Researcher: The target is a DUF4325 domain-containing protein from Gammaproteobacteria: MSIIINVGEEFYPRPAGRFYTDGSHSGQRFREEILVPAISQLGTNDKLIVDFSTVTMAGSSFLEESFGGLIRKRKITKEHLLNILEIITKRKIIKERVYEYINDAKPD

The starting design is a 94-residue minibinder: NRLKRKVLRELRRILKKVRRAARRRLGREELERLERRLLRAIRDVLREVRREGDMELMDSLFSVASQIQEMPKGYMTPEQVAKEIRKDIRRLEQ

Computed backbone of the complex, before any changes:
């Protein structure tokens, strides 16, 4: 079953920071506590829909650690992530950054 | 497209100042002062962009503003912020 994550309502409307030590709503926390569990629950042909429509601001460090970190730290392949991921946003730049960070990321 | 060129000129000026901050290894208080100056410059240009209703230019200005705000918080170094601003400039140039 495809999974929809409303970032602003289920996480925070202004996520920022990279690591747990940067604050309560950082990219490391979003990745480890929300994205990874959701990805592990997807079935074949399911989508992970990450909805930023209720987010007023999302920091670059948050986006890179959340999505680039899936590849760097959790070893999810770019091909798999791009196949399952859909981004909903009122701000085109958020979607562009997420895909750029995914494409730029390399496994650690 | 005159407005886009004006925005690009401002972003390039901002990029130059952020790169200088990286080379000078400014401390937190100096970065906070730089942040306030750069956000004021962005606000001035954003007023004109908002009046024209250009959502893509508004998004780019908000993007750069958010990156500048991460600098004094320590979420990104000035060098990392400069790299992100350059990427934003390239997206607009296409």
């Amino acid at each position: 079953m495809s999974i929809i994550i409303n970032v602003g309502e289920e996480f925070y409307p202004r996520p920022a920071g990279r690591f747990y030590t940067d604050g309560s709503h950082s990219g490391q926390r979003f990745r480890e506590e929300i994205l990874v569990p959701a990805i592990s629950q997807l079935g074949t042909n399911d989508k992970l829909i990450v909805d930023f429509s209720t987010v007023t601001m999302a920091g670059s460090s948050f986006l890179e650690e959340s999505f680039g970190g899936l590849i760097r730290k959790r070893k999810i392949t770019k091909e798999h992530l791009l196949n399952i991921l859909e981004i909903i946003t009122k701000r085109k730049i958020i979607k562009e950054r997420v895909y750029e960070y995914i494409n730029d990321a390399k496994p650690d | 497209n005159r407005l886009k060129r004006k925005v690009l000129r401002e972003l390039r000026r901002i990029l130059k100042k952020v790169r200088r901050a990286a080379r000078r290894r400014l401390g937190r208080e100096e970065l906070e002062r730089l942040e306030r100056r750069l956000l004021r410059a962005i606000r001035d240009v954003l007023r004109e962009v908002r009046r024209e209703g250009d959502m893509e230019l508004m998004d780019s200005l908000f993007s750069v503003a958010s990156q500048i705000q991460e600098m004094p918080k320590g979420y990104m170094t000035p060098e990392q912020v400069a790299k992100e601003i350059r990427k934003d400039i390239r997206r607009l140039e296409q």

Where do they meet?

Modeller: The binder's third helix runs past target Ile93, Arg97, Ser60 and Ser61. The following loop reaches target Ala16, Gly17 and Asp22, and the fourth helix faces target Glu100, Tyr101 and Asp104. Every structure and binding effect here is computed, not measured.

Researcher: The first round tries K87R, in the fourth helix. What happens?

Modeller: Predicted binding is essentially unchanged. Lysine already forms a salt bridge with target Asp104, and arginine also bridges to target Glu100. Contacts elsewhere come and go, and the start remains the working design.

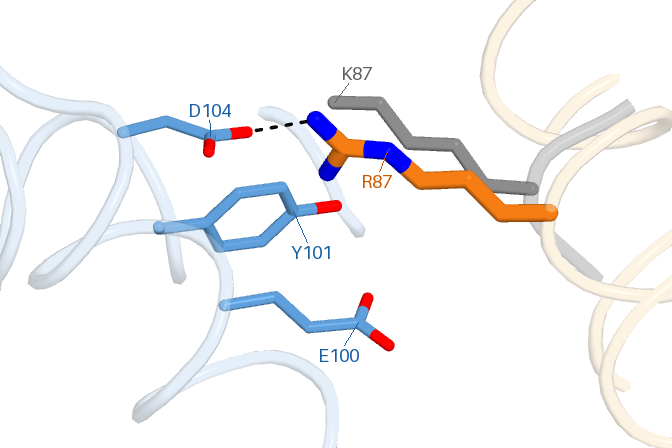
K87R beside target Glu100, Tyr101 and Asp104, with the old side chain gray, the new one orange and target residues blue. In every panel, a dashed line is a polar contact in that particular model; the text goes by what most predictions agree on, which may be fewer bonds.

Researcher: And F62E, in the third helix?

Modeller: The predicted effect is neutral. Phenylalanine only grazes target Arg91, whereas glutamate pairs with its charge. The cost of shedding water may cancel that gain, and the replacement is not kept.

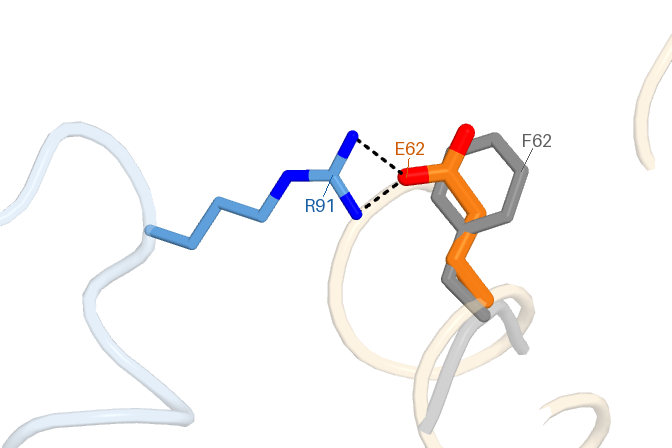
F62E beside target Arg91.

Researcher: What about M76V, in the loop?

Modeller: It underperforms badly in silico. Methionine rests against target Ser61, and with valine the binder cannot be placed reliably. A short, branched side chain may lack the reach, so methionine stays.

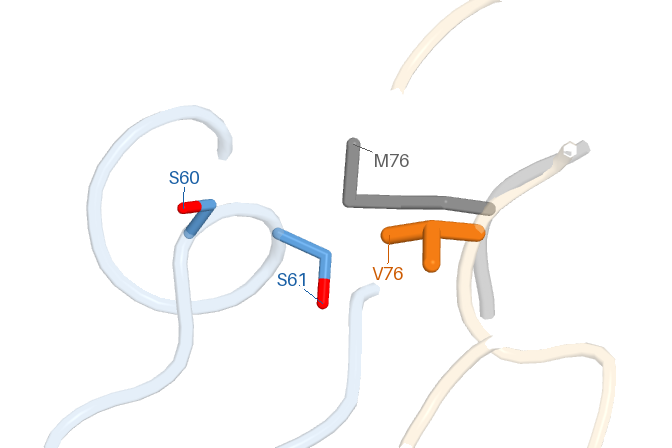
M76V laid onto the earlier pose, near target Ser60 and Ser61.

Researcher: How does E70V fare, in the third helix?

Modeller: Predicted binding is sharply reduced. Glutamate hydrogen-bonds to the backbone and side chain of target Ser61. Valine's side chain cannot, which may be why no dependable complex emerges. Glutamate remains.

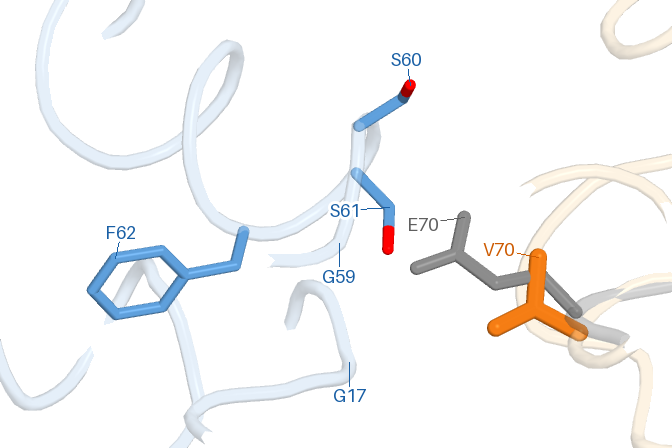
E70V laid onto the earlier pose, near target Gly59, Ser60 and Ser61.

Researcher: Back in the loop, what does Y75F do?

Modeller: It performs about the same in silico and is not adopted. The ring still lies against target Ala16, Gly17 and Asp22, so tyrosine's lost hydrogen bond to that aspartate's backbone seems dispensable.

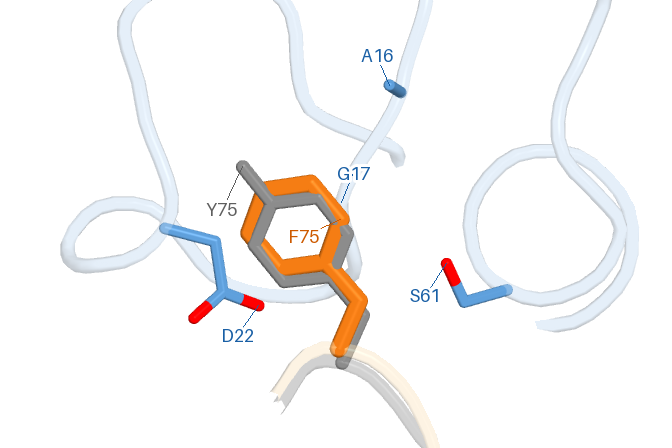
Y75F with target Ala16, Gly17 and Asp22.

Researcher: And Q67E, in the third helix?

Modeller: Predicted binding holds level. Glutamate has glutamine's length and likewise hydrogen-bonds to target Ser60. The charge brings no evident benefit, so the working design stands.

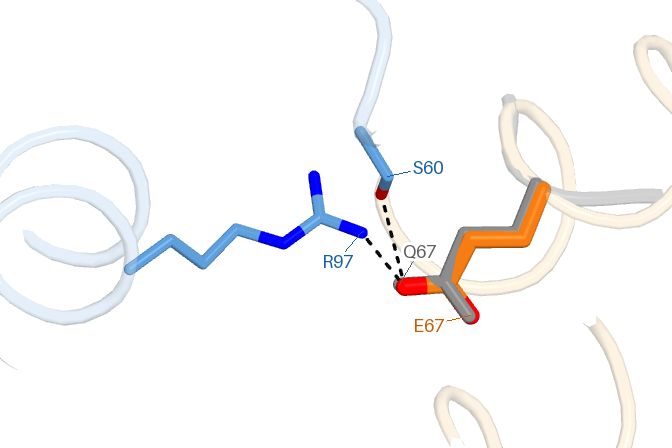
Q67E with target Ser60 and Arg97.

Researcher: What comes of E70H?

Modeller: The predicted effect is strongly negative, and it is discarded. As with valine, no trustworthy pose remains. Histidine is polar, but probably cannot reproduce the way glutamate's carboxylate meets target Ser61.

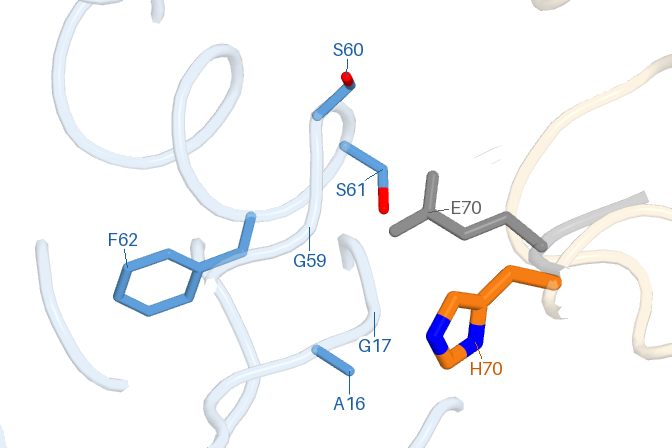
E70H laid onto the earlier pose, near target Gly17, Ser60 and Ser61.

Researcher: And Y75I?

Modeller: It underperforms in silico, so tyrosine stays. Isoleucine leaves the ring's patch for target Phe19, and the binder shifts, losing hydrogen bonds to target Arg97 and the Ser61 backbone. Since phenylalanine is tolerated, a flat aromatic ring appears to hold the pose.

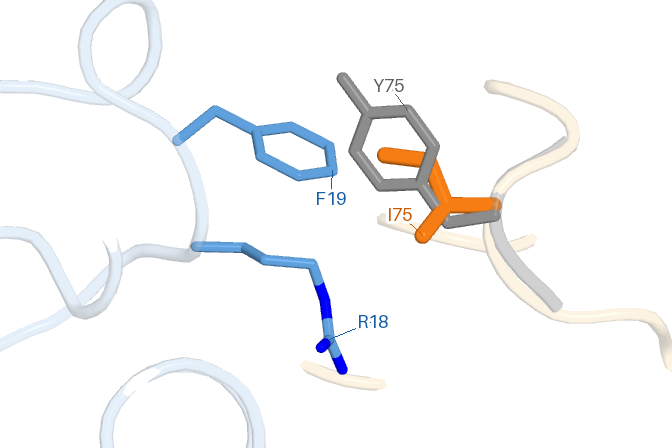
Y75I near target Arg18 and Phe19, with the old binder laid onto the new pose.

Researcher: What does Q67N give?

Modeller: Predicted binding is improved, and this becomes the working design. Asparagine keeps the hydrogen bond to target Ser60's side chain and adds one to its backbone. Being shorter than glutamine or glutamate, it may draw the helix closer. Binder Phe62 now meets target Thr56 and Met57, although binder Lys87 loses its bridge to target Asp104.

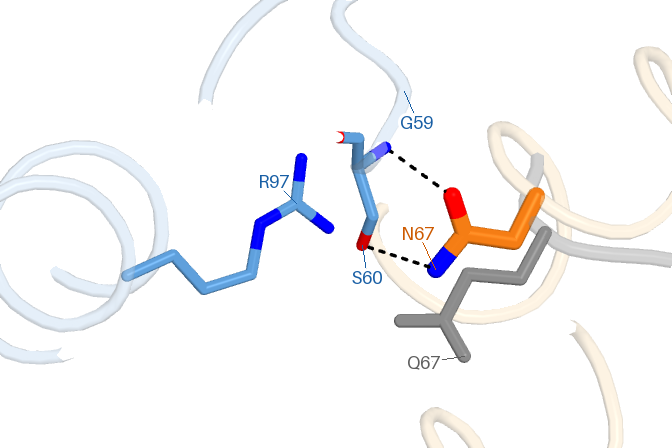
Q67N with target Gly59, Ser60 and Arg97.

Researcher: How about R91Y, in the binder's fourth helix?

Modeller: The predicted effect is negative, and arginine is retained. Tyrosine still touches target Ile93 and adds target Glu96, but forfeits the salt bridge to target Glu100. This acidic stretch probably prefers a positive partner.

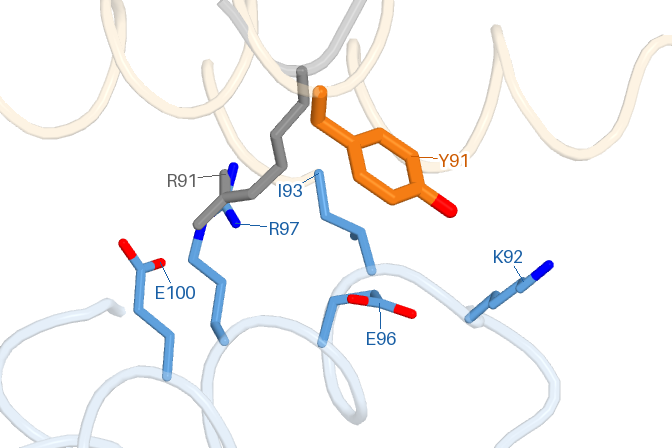
R91Y with target Ile93, Glu96 and Glu100.

Researcher: And S66T, in the third helix?

Modeller: It outperforms the working design by a wide margin in silico and takes its place. Serine hardly reaches target Met57, Ala58 and Gly59, while threonine settles against that methionine, its extra methyl plausibly filling a gap. Binder Glu84 regains packing with target Tyr101 and binder Lys87 its bridge to target Asp104, though binder Asp59 lets go of target Lys92 and Ile93.

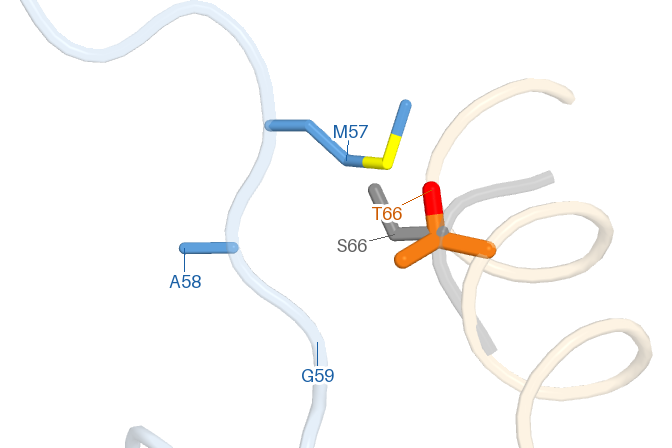
S66T with target Met57, Ala58 and Gly59.

Researcher: One helical turn earlier, what about S63F?

Modeller: The predicted effect is positive, and it is carried forward. Serine at this stage touches only target Ile93. Phenylalanine spans target Gly59, Ser60, Leu63, Ile93 and Arg97, apparently filling a partly hydrophobic hollow. That burial seems to outweigh polar losses, including binder Glu70's bond to the target Ser61 backbone.

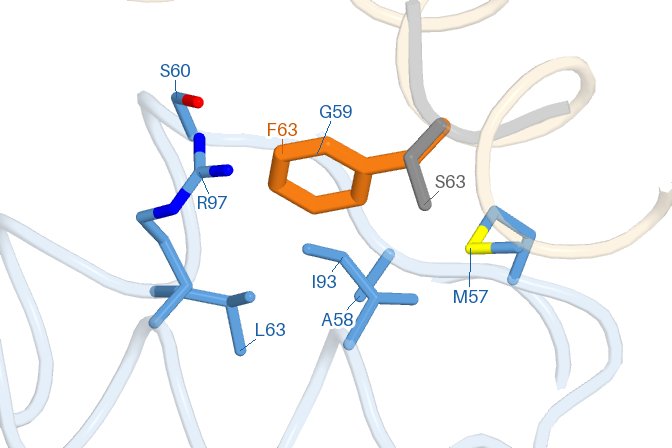
S63F among target Gly59, Ser60, Leu63, Ile93 and Arg97.

Researcher: How does K87R do in this new setting?

Modeller: Predicted binding is again unchanged, so lysine stays. Lysine lies along target Arg97 and Glu100, while arginine adds packing with target Tyr101 and salt bridges to target Glu100 and Asp104. Extra charge pairs here seem to add little.

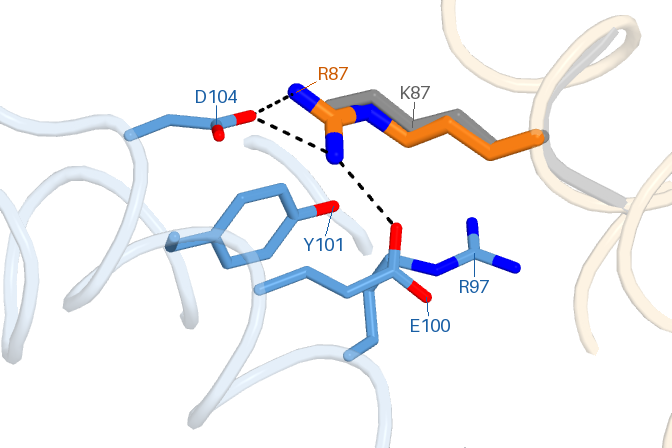
K87R with target Arg97, Glu100, Tyr101 and Asp104.

Researcher: And next door, D88Y?

Modeller: Predicted binding is greatly reduced, and aspartate is kept. Tyrosine trades a salt bridge with target Arg97 for contact with target Ile93. Binder Phe63 also loses target Gly59, and binder Asn67 its bond to the target Ser60 backbone. Both lost charge and added bulk may contribute.

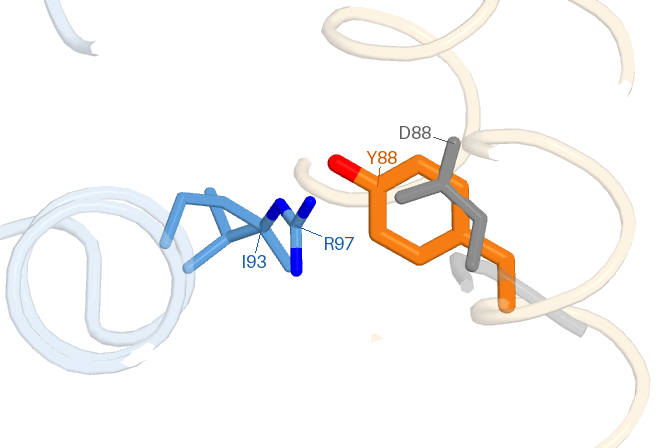
D88Y with target Ile93 and Arg97.

Researcher: What does F62E do on the current working design?

Modeller: It makes no real difference in silico and is left out. Phenylalanine now merely brushes target Met57 and Arg91, and glutamate scarcely reaches that arginine, suggesting a peripheral position.

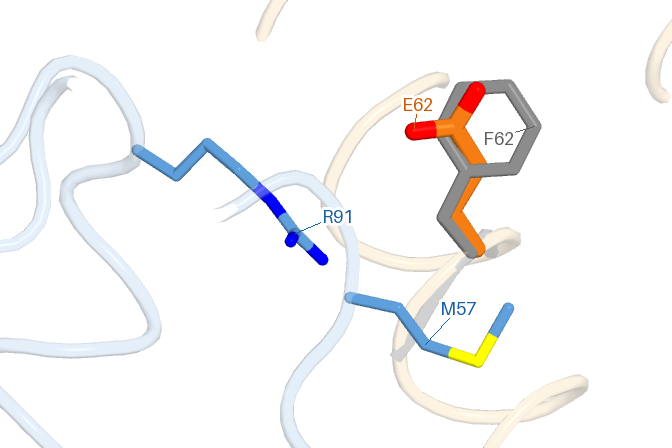
F62E with target Met57 and Arg91.

Researcher: And M76L, in the loop?

Modeller: The predicted effect is neutral, and methionine remains. Both side chains sit against target Ser60 and Ser61. Leucine is longer than valine and branches farther from the backbone, which may explain why it is tolerated.

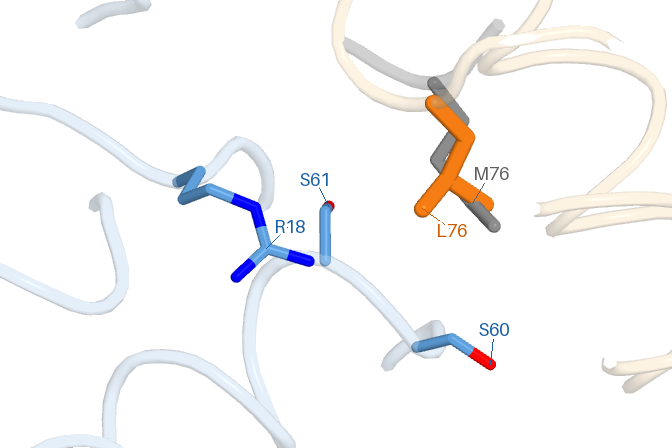
M76L with target Arg18, Ser60 and Ser61.

Researcher: What about R37E, in the second helix?

Modeller: Predicted binding is about the same, and the working design stands. Neither residue makes lasting contact with the target, so the charge reversal probably goes unfelt.

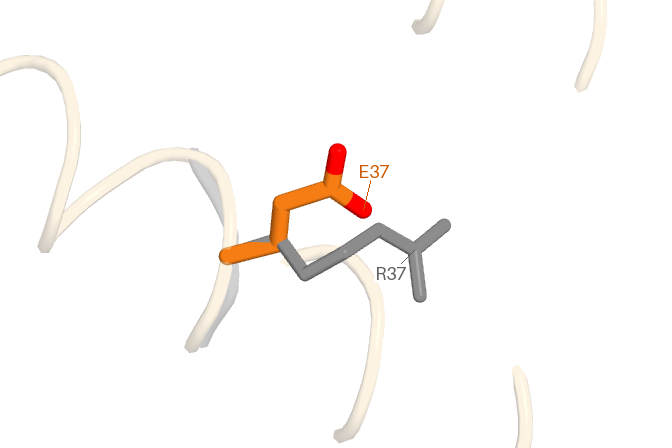
R37E, with no target residue close enough to be drawn.

Researcher: And N67H, in the third helix?

Modeller: It underperforms in silico and is dropped. Histidine hydrogen-bonds to target Ser60's side chain but loses the backbone, and binder Phe63 slips off target Gly59. The ring may be too bulky for the close approach asparagine allows.

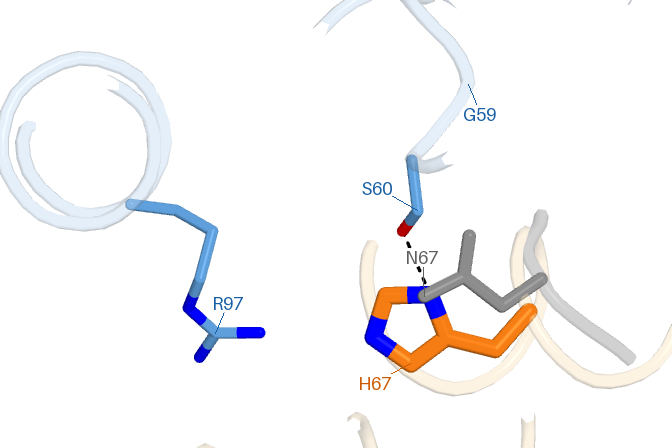
N67H with target Gly59, Ser60 and Arg97.

Researcher: Which design comes out best overall?

Modeller: S63F+S66T+Q67N, which far outperforms the start in silico and has a confidently predicted interface: NRLKRKVLRELRRILKKVRRAARRRLGREELERLERRLLRAIRDVLREVRREGDMELMDSLFFVATNIQEMPKGYMTPEQVAKEIRKDIRRLEQ

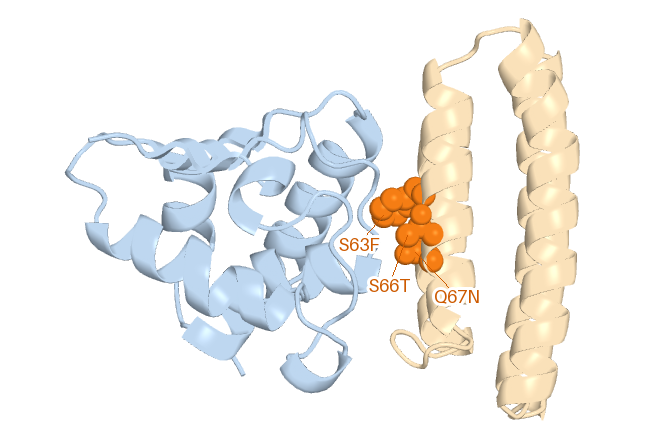
The final complex, with the target pale blue, the binder pale orange and the side chains of S63F+S66T+Q67N as orange spheres.

Researcher: So what does this target want from a binder?

Modeller: The predictions favor a third helix fitted closely to the target stretch from Met57 to Ser61. On the binder, that means phenylalanine at 63 reaching toward target Leu63 and Ile93, threonine at 66 against target Met57, a short amide at 67 for target Ser60, and glutamate at 70 for target Ser61.

In the binder's loop, they favor an aromatic ring at 75 and methionine or leucine at 76. Its fourth helix does best with complementary charges: aspartate at 88 for target Arg97, and arginine at 91, which ends up paired with target Glu96.

They argue against valine or histidine at binder position 70, histidine at 67, isoleucine at 75, valine at 76, and tyrosine at 88 or 91. Additional salt bridges from binder positions 62 and 87 bring no predicted gain; the improvements appear to come from a closer fit at 63, 66 and 67.